Changing a minibinder for a Hornefia transcriptional repressor

A protein surface rich in polar side chains poses a chemical problem: its amides, hydroxyls and charges are already well served by water, and a binder must repay the cost of displacing that water. The target here, a transcriptional repressor from Hornefia (possibly one domain of it), offered such a site, with some nonpolar groups scattered along its helices and loops.

Target sequence: MTKYARKIAQIVDGSNDHLTAEQIFLRMKKEYPGIVLASVYNNLNMLCDTGRVRRLLIEGSPDRFDKTLRHDHVVCNVCGKLSDFKFRDLTREIEEELGGSIESYDLKINYICPECRRAMKKNQNNS

Starting minibinder, 65 residues: QRPYEFYFEFIEYVRERLGEPGDEEEEFFDRLDWRELNRRARSERERRRIAERLYRELEEFKRRR

Structure prediction before any mutation:
């Protein structure tokens, strides 16, 4: 990988936040003032396509970029809230089923969050 | 690997000849359409031909800087 690609990957890997391309760009400019936003997108596309970075699609918002290690997500079917949740690593189970090694996987769990679940329980009691 | 196989091959091709890429090489790489190059570099012969051509273009790019 080039030095830009390595640094972008390091920024994503070192963050506990779900960074946008603009946020990554601003951090890159501190070290590489001549970098342009298109460069950041080009490197992010390569990193995502090769499984080194995950792209998170958020309806109505800029895409976010996340590390590939043990960072699972849950989405509430009622309110749409996306939250981080840590599940056990399923790599071995997936590789056994697939019959080969994998680069990465995405785990997105649809559920009903505690707040929405509580609101639904409250409505049942009032009816 | 398969989506960007040529990217990794060419970066290594440059490293073998010039050492670790510096700022000038990064600027050159940034101007390339790696997805298109990867699509065109389908055979080992095509990858070699494209790599040799791009390397000459890199040398030219550096000479003009």
């Amino acid at each position: 990988m080039t030095k830009y690609a390595r640094k972008i990957a390091q920024i994503v890997d070192g963050s506990n936040d779900h960074l946008t391309a603009e946020q990554i760009f601003l951090r890159m400019k501190k070290e590489y003032p001549g970098i342009v936003l298109a460069s950041v997108y080009n490197n992010l596309n390569m990193l995502c396509d090769t499984g080194r970075v995950r792209r998170l699609l958020i309806e109505g918002s800029p895409d976010r970029f996340d590390k590939t290690l043990r960072h699972d997500h849950v989405v509430c079917n009622v309110c749409g809230k996306l939250s981080d949740f840590k599940f056990r690593d399923l790599t071995r189970e997936i590789e056994e089923e697939l019959g080969g090694s994998i680069e990465s996987y995405d785990l997105k769990i649809n559920y009903i969050c505690p707040e929405c679940r509580r609101a639904m329980k409250k409505n049942q009691n009032n009816s | 690997q398969r989506p960007y196989e040529f990217y990794f091959e060419f970066i290594e091709y440059v490293r073998e000849r010039l050492g670790e890429p510096g700022d000038e090489e990064e600027e050159f790489f940034d101007r390339l359409d790696w997805r298109e190059l990867n699509r065109r570099a389908r055979s080992e012969r095509e990858r070699r031909r494209i790599a040799e051509r791009l390397y000459r273009e890199l040398e030219e790019f550096k000479r003009r800087r």

All structures and binding outcomes described here were computed, not measured. In each round, a script made one change to the reference, meaning the best design so far, and the variant was compared with that reference. The starting design could not be placed on the target with confidence.

Round 1. Phe8Ser replaced an aromatic ring in the binder's first helix with a small polar group; with no reliable starting pose, the ring's partners were unknown. Predicted affinity decreased. The variant had no dependable pose either, so contacts could not explain the result, although serine offers less nonpolar surface and generally suits helices less well.

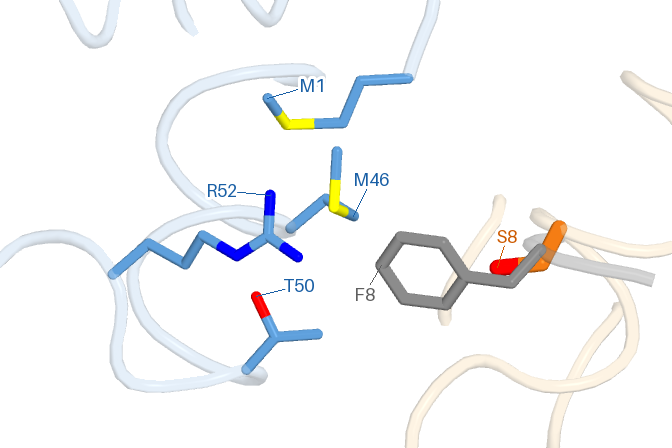
Phe8Ser with target Met1, Met46, Thr50 and Arg52; close-ups show the old side chain in gray, the new one in orange and target residues in blue. In every panel, a dashed line is a polar contact in that particular model; the discussion ignores those that don't recur across predictions.

Round 2. Tyr4Trp enlarged an aromatic residue in the binder's opening loop, whose partners were also unknown. The change was predicted to stabilize the complex and entered the reference. A credible pose emerged, with Trp4 lying against target Asn45, Met46, Asp49 and Thr50 and hydrogen bonding to Asp49. The indole probably suited this mixed patch by combining a broad nonpolar face with an NH donor.

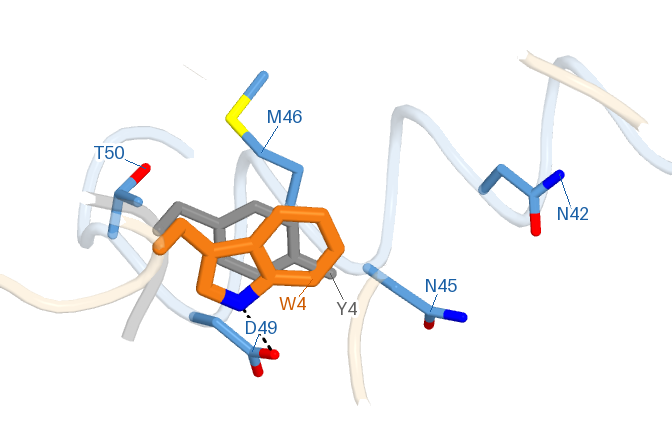
Tyr4Trp with target Asn42, Asn45, Met46, Asp49 and Thr50.

Round 3. Trp4Leu put a branched aliphatic group in place of the indole that covered target Asn45, Met46, Asp49 and Thr50. The variant came out far behind in the prediction. Its placement became uncertain, plausibly because leucine supplied neither a flat ring nor a donor for Asp49.

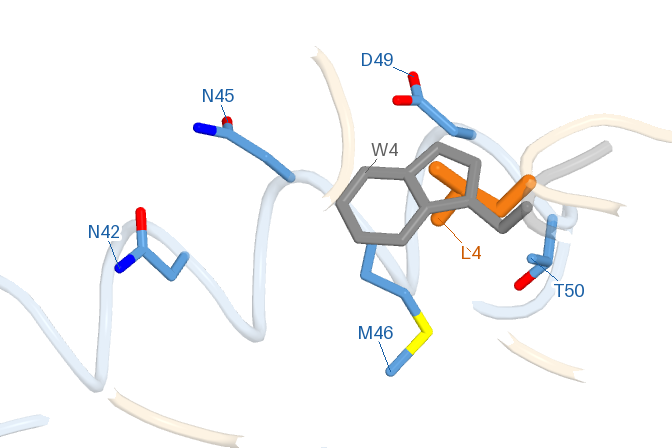
Trp4Leu with target Asn45, Met46, Asp49 and Thr50.

Round 4. Asp23Gly removed a carboxylate in the binder's second helix that formed a salt bridge with target Lys3. Predicted affinity stayed about level, and the reference kept Asp23. Glycine only grazed target Tyr4, while binder Glu20 gained a hydrogen bond to the backbone of target Lys3. That bond may have offset the loss, or the salt bridge may have been worth little.

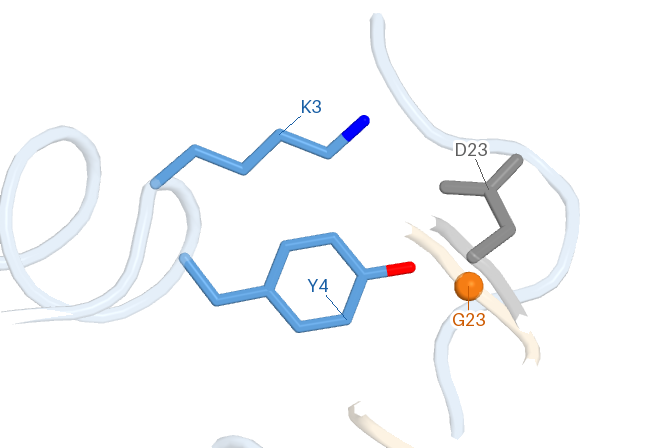
Asp23Gly with target Lys3 and Tyr4.

Round 5. Phe29Met exchanged a second-helix ring resting on target Thr2 for a flexible thioether chain. This was predicted to diminish binding. No trustworthy pose remained, suggesting that the rigid ring helped to seat the target's N-terminal segment or to support the binder's own fold.

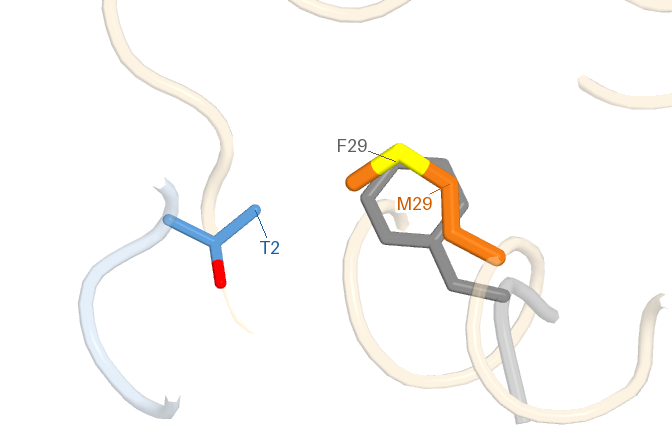
Phe29Met with target Thr2.

Round 6. Tyr7Phe took the hydroxyl off a first-helix residue that leaned against target Met46. Predicted affinity decreased sharply, and the binder could no longer be placed reliably. The Met46 contact did not explain so large an effect, since the ring was retained. The hydroxyl presumably had a polar role that the reference's contacts did not reveal.

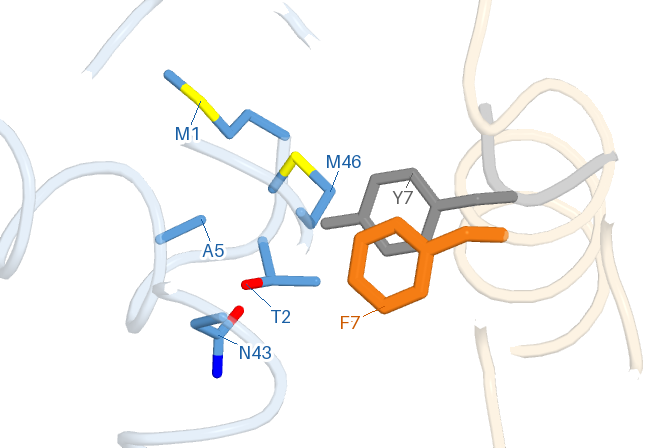
Tyr7Phe with target Met1, Thr2, Ala5, Asn43 and Met46.

Round 7. Trp4Glu introduced a carboxylate where the indole had touched the patch around target Met46 and hydrogen bonded to Asp49. The change was predicted to destabilize the complex, and it left the pose unresolved. Lost aromatic surface and an acid placed near another acid were both plausible causes.

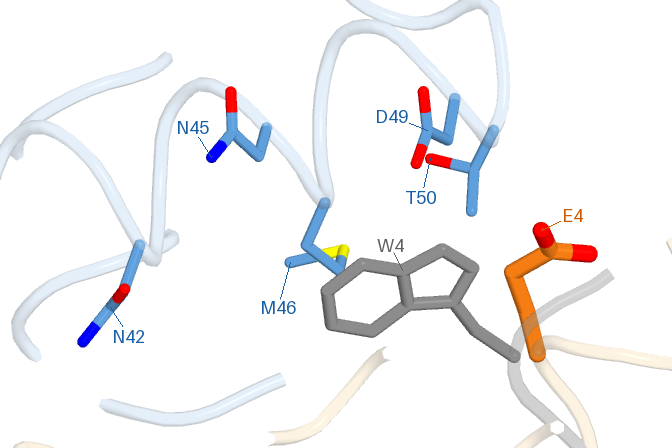
Trp4Glu laid onto the earlier design's pose, with target Asn45, Met46, Asp49 and Thr50.

Round 8. Arg15Asn shortened and neutralized a first-helix residue that hydrogen bonded to the backbone of target Met1 but sat near the like charge of target Arg6. Predicted binding was essentially unchanged, so Arg15 stayed. Asparagine made no persistent contact, and binder Arg35 lost its contact with target Asn45. Relief from repulsion may have balanced these losses.

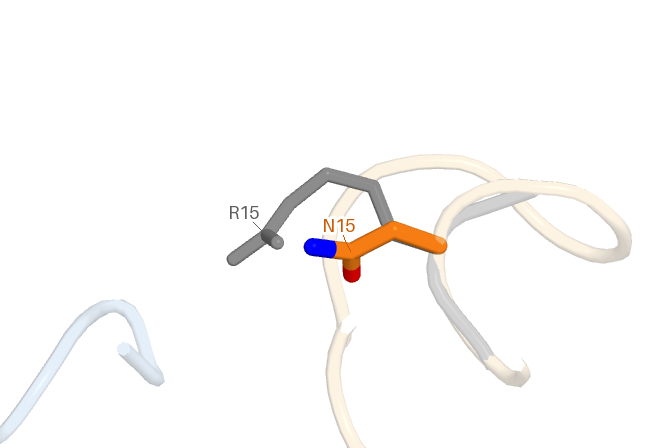
Arg15Asn, with the old binder laid onto the new pose and no target residue near enough to draw.

Round 9. Tyr7His substituted a smaller, more polar ring for the phenol that touched target Met46. The variant came out behind in the prediction and had no well-defined pose. Taken with round 6, this suggested that the position needed both tyrosine's reach and its polar tip, with histidine perhaps supplying part of the polar function.

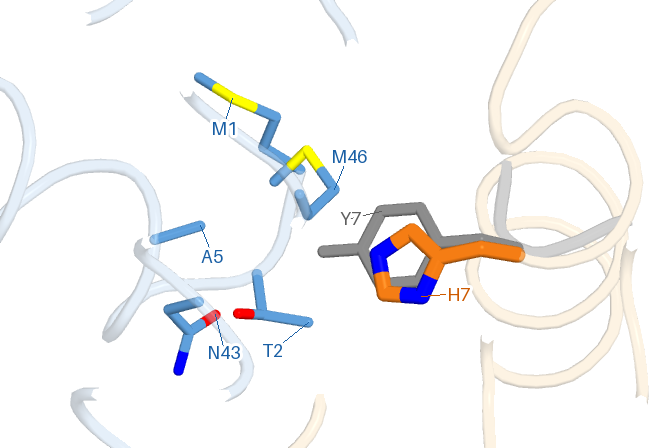
Tyr7His laid onto the earlier design's pose, with target Met1, Thr2, Asn43 and Met46.

Round 10. Asp30Ala trimmed a second-helix residue that touched and hydrogen bonded to target Ser39, while its backbone bonded to target Asn42. Predicted affinity increased greatly, and Ala30 joined Trp4 in the reference. Alanine gave up the Ser39 hydrogen bond but kept that contact and the backbone bond. Elsewhere, binder Trp34 settled against target Asn42, and binder Trp4 left target Thr50. Stripping water from the carboxylate had probably cost more than its hydrogen bond repaid, and alanine may also have steadied the helix.

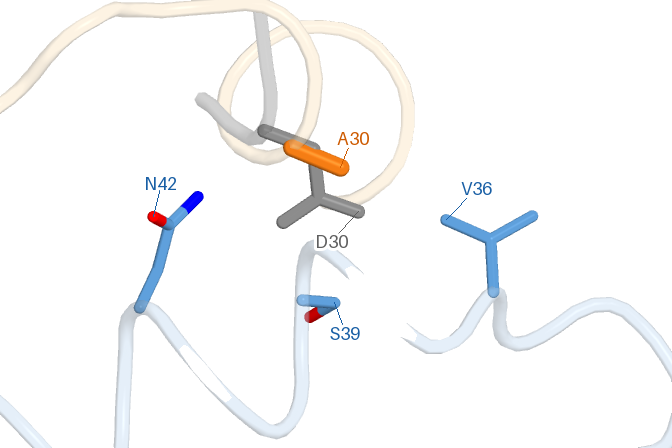
Asp30Ala with target Val36, Ser39 and Asn42.

Round 11. Trp4Met replaced the indole, now touching target Asn45, Met46 and Asp49, with a slender nonpolar chain. It was predicted to destabilize the complex severely. Methionine reached Met46, Asp49 and Thr50 but lost Asn45 and the hydrogen bond to Asp49, while binder Trp34 parted from target Asn42. Binder Tyr7 gained a contact with target Met1 and a bond to the Thr2 backbone, and the backbone of binder Phe29 bonded to Asn42. These additions apparently could not make up for the indole.

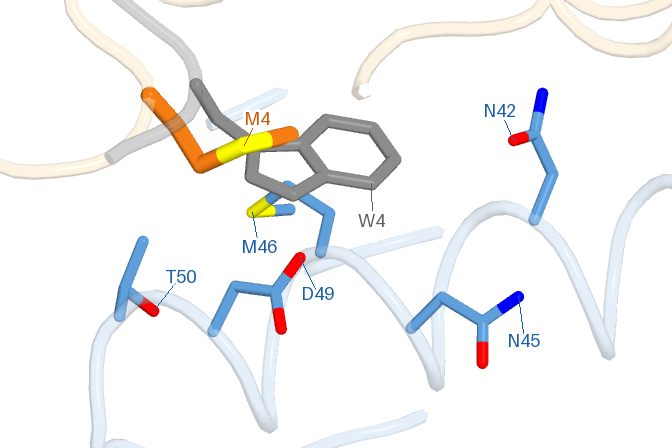
Trp4Met with target Asn42, Asn45, Met46, Asp49 and Thr50.

Round 12. Trp4Tyr restored the starting residue where tryptophan met target Asn45, Met46 and Asp49. Predicted affinity decreased, in agreement with round 2. Tyrosine still hydrogen bonded to Asp49 and touched Met46 and Thr50, but missed Asn45; the backbone of binder Leu32 gained a bond to target Asn42. A donor alone thus seemed insufficient, and the indole's size and shape probably mattered too.

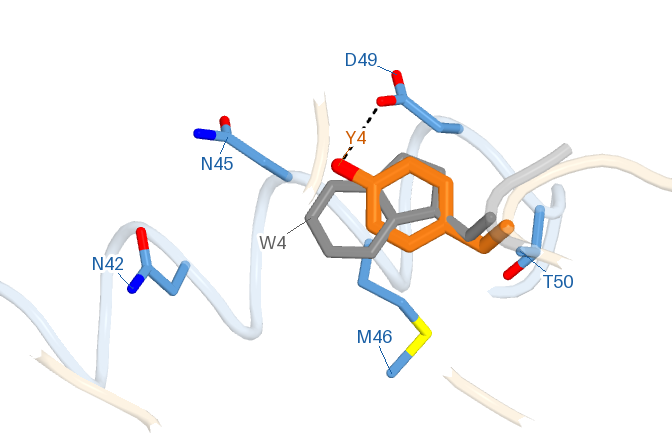
Trp4Tyr with target Asn42, Asn45, Met46, Asp49 and Thr50.

Round 13. Leu32Phe placed a ring in the loop between the binder's second and third helices, where leucine only brushed target Asn42. The change was predicted to boost binding strongly and was carried forward with Trp4 and Ala30. Phe32 itself had no lasting target contact. However, binder Trp4 now touched target Asn42, binder Tyr7 hydrogen bonded to that same residue, and binder Phe8 met target Met1. Salt bridges from binder Glu20 to target Arg6 and from binder Asp23 to target Lys3 disappeared, as did a bond from binder Glu26 to the target's Tyr4 backbone. The ring likely acted indirectly, adjusting the binder so that its other aromatic residues fitted more closely.

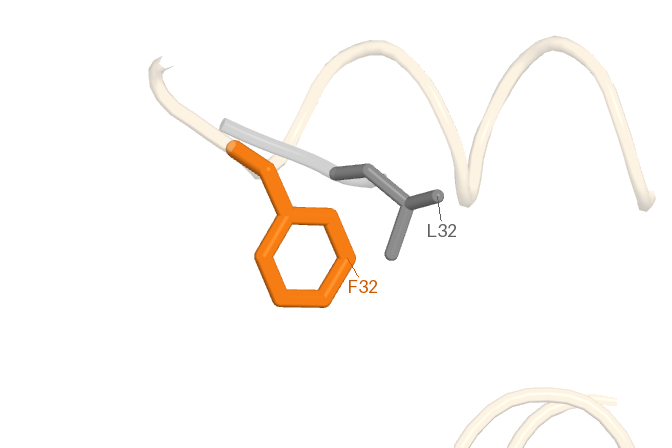
Leu32Phe, with no target residue near enough to draw.

Round 14. Glu26Lys reversed the charge of a second-helix residue that hydrogen bonded to target Thr2 and Asn43, lay against target Thr2 and Tyr4, and made a backbone bond with Ser39. The variant fell far behind in the prediction. It had no reliable pose, probably because lysine's side chain could not accept hydrogen bonds as the carboxylate had, and brought positive charge toward the target's basic N-terminal region.

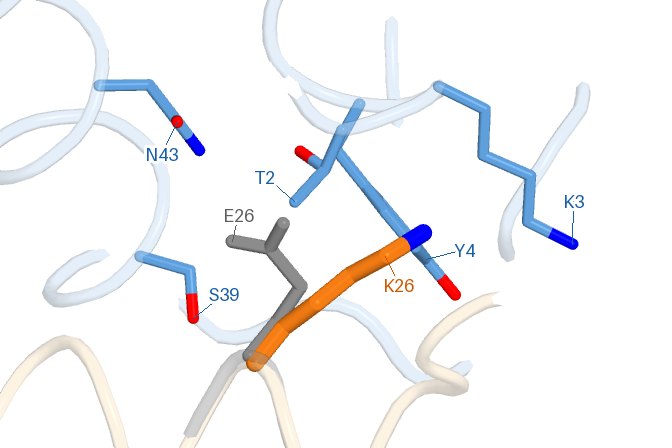
Glu26Lys laid onto the earlier design's pose, with target Thr2, Lys3, Tyr4, Ser39 and Asn43.

Round 15. Pro3Ser loosened the binder's opening loop at a residue that skimmed target Asp49 and Thr50. Predicted affinity hardly moved, and the reference retained proline. Serine found no regular partner. Binder Trp4 traded target Asn42 for Thr50, binder Phe8 left target Met1, and binder Asp23 lost a backbone bond with target Tyr4. Position 3 appeared peripheral, and these small rearrangements seemed tolerable.

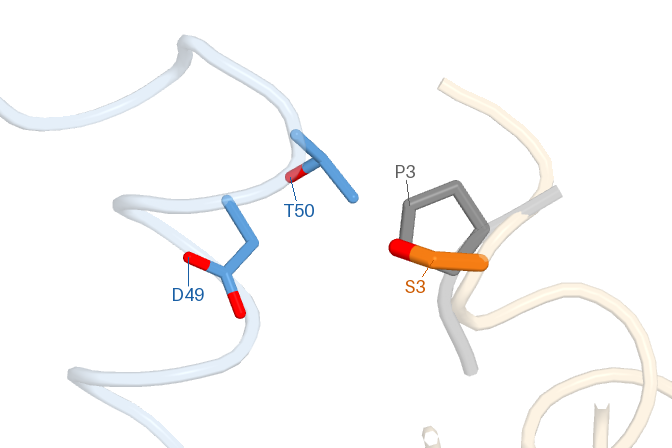
Pro3Ser with target Asp49 and Thr50.

Round 16. Gly22Tyr added a bulky ring in the loop before the binder's second helix, where glycine lightly touched target Tyr4. This was predicted to diminish binding greatly. The new tyrosine only grazed target Lys3, and the contacts that binder Trp4, Tyr7 and Phe8 had gained in round 13 vanished. The Asp23 salt bridge and the Glu26 bond lost in that round returned, and the backbone of binder Phe32 bonded to target Asn42. Glycine may have allowed a turn that tyrosine could not readily adopt.

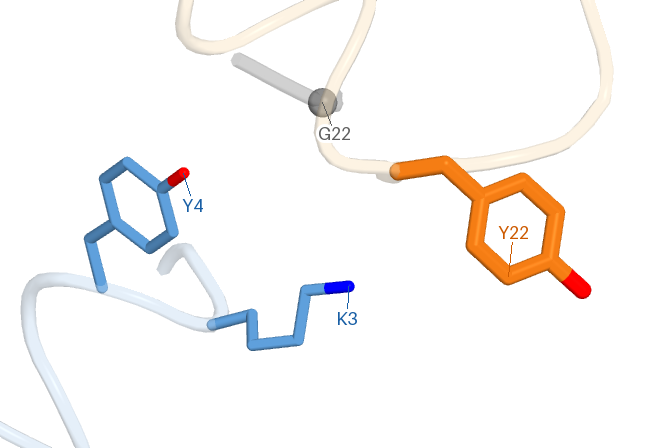
Gly22Tyr with target Lys3 and Tyr4.

Round 17. Glu26Asp shortened the acidic residue that engaged target Thr2, Tyr4, Ser39 and Asn43. The variant came out about even in the prediction, so Glu26 remained. Aspartate lost Thr2 but still touched target Tyr4 and hydrogen bonded to Ser39 and Asn43. Binder Ala30 gained contact with target Asn42, while binder Tyr7 lost its bond to it. Alongside round 14, this implied that the carboxylate mattered more than its exact reach.

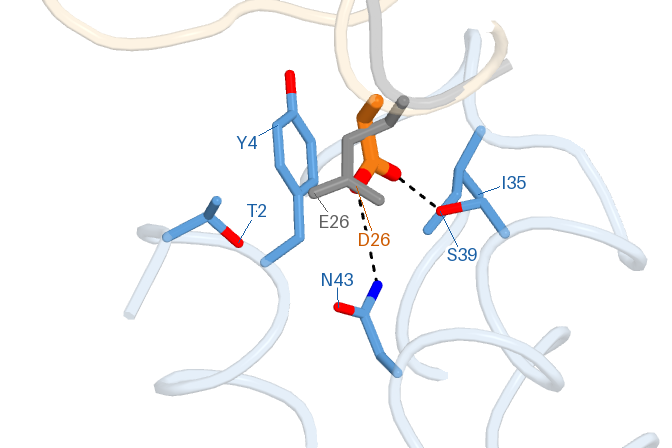
Glu26Asp with target Thr2, Tyr4, Ile35, Ser39 and Asn43.

The best design overall was Tyr4Trp + Asp30Ala + Leu32Phe, which came out far ahead of the start in the prediction and had a confidently modelled interface.

Final sequence: QRPWEFYFEFIEYVRERLGEPGDEEEEFFARFDWRELNRRARSERERRRIAERLYRELEEFKRRR

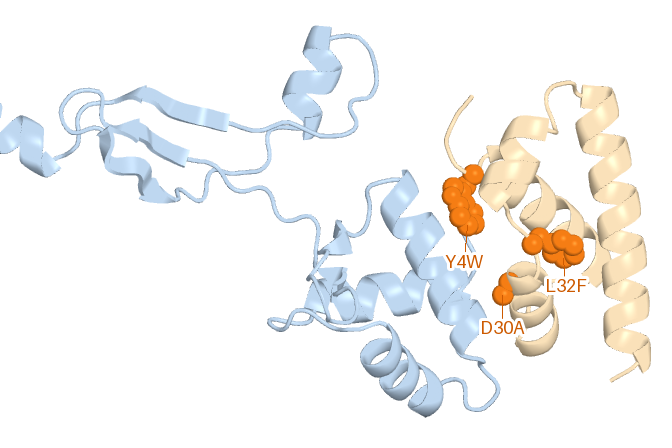
The whole final complex, with the target in pale blue, the binder in pale orange and the side chains that differ from the start as orange spheres.

Against this target, the predictions favored an aromatic cluster around target Met46. Binder position 4 did best with tryptophan, which spanned target Asn42, Asn45, Met46 and Asp49 and hydrogen bonded to Asp49. Position 7 preferred tyrosine, touching Met46 and bonding to Asn42, and position 8 preferred phenylalanine to serine, with the ring against target Met1, Met46 and Thr50.

Along the binder's second helix, the predictions favored a carboxylate of either length at position 26, facing target Asn43, phenylalanine over methionine at 29, and a small, uncharged alanine at 30, which ended up against target Ala38. In the flanking loops they favored glycine at 22 and phenylalanine at 32, probably for their effects on the binder's shape. Positions 3, 15 and 23 each tolerated the one change tried.

The predictions argued against shrinking the binder's interface aromatics, removing the Tyr7 hydroxyl, or placing bulk at 22, a positive charge at 26 or an acid at 4 or 30. Although the site was polar, the fit of the aromatic cluster appeared to count for more in predicted binding than salt bridges to target Lys3 and Arg6.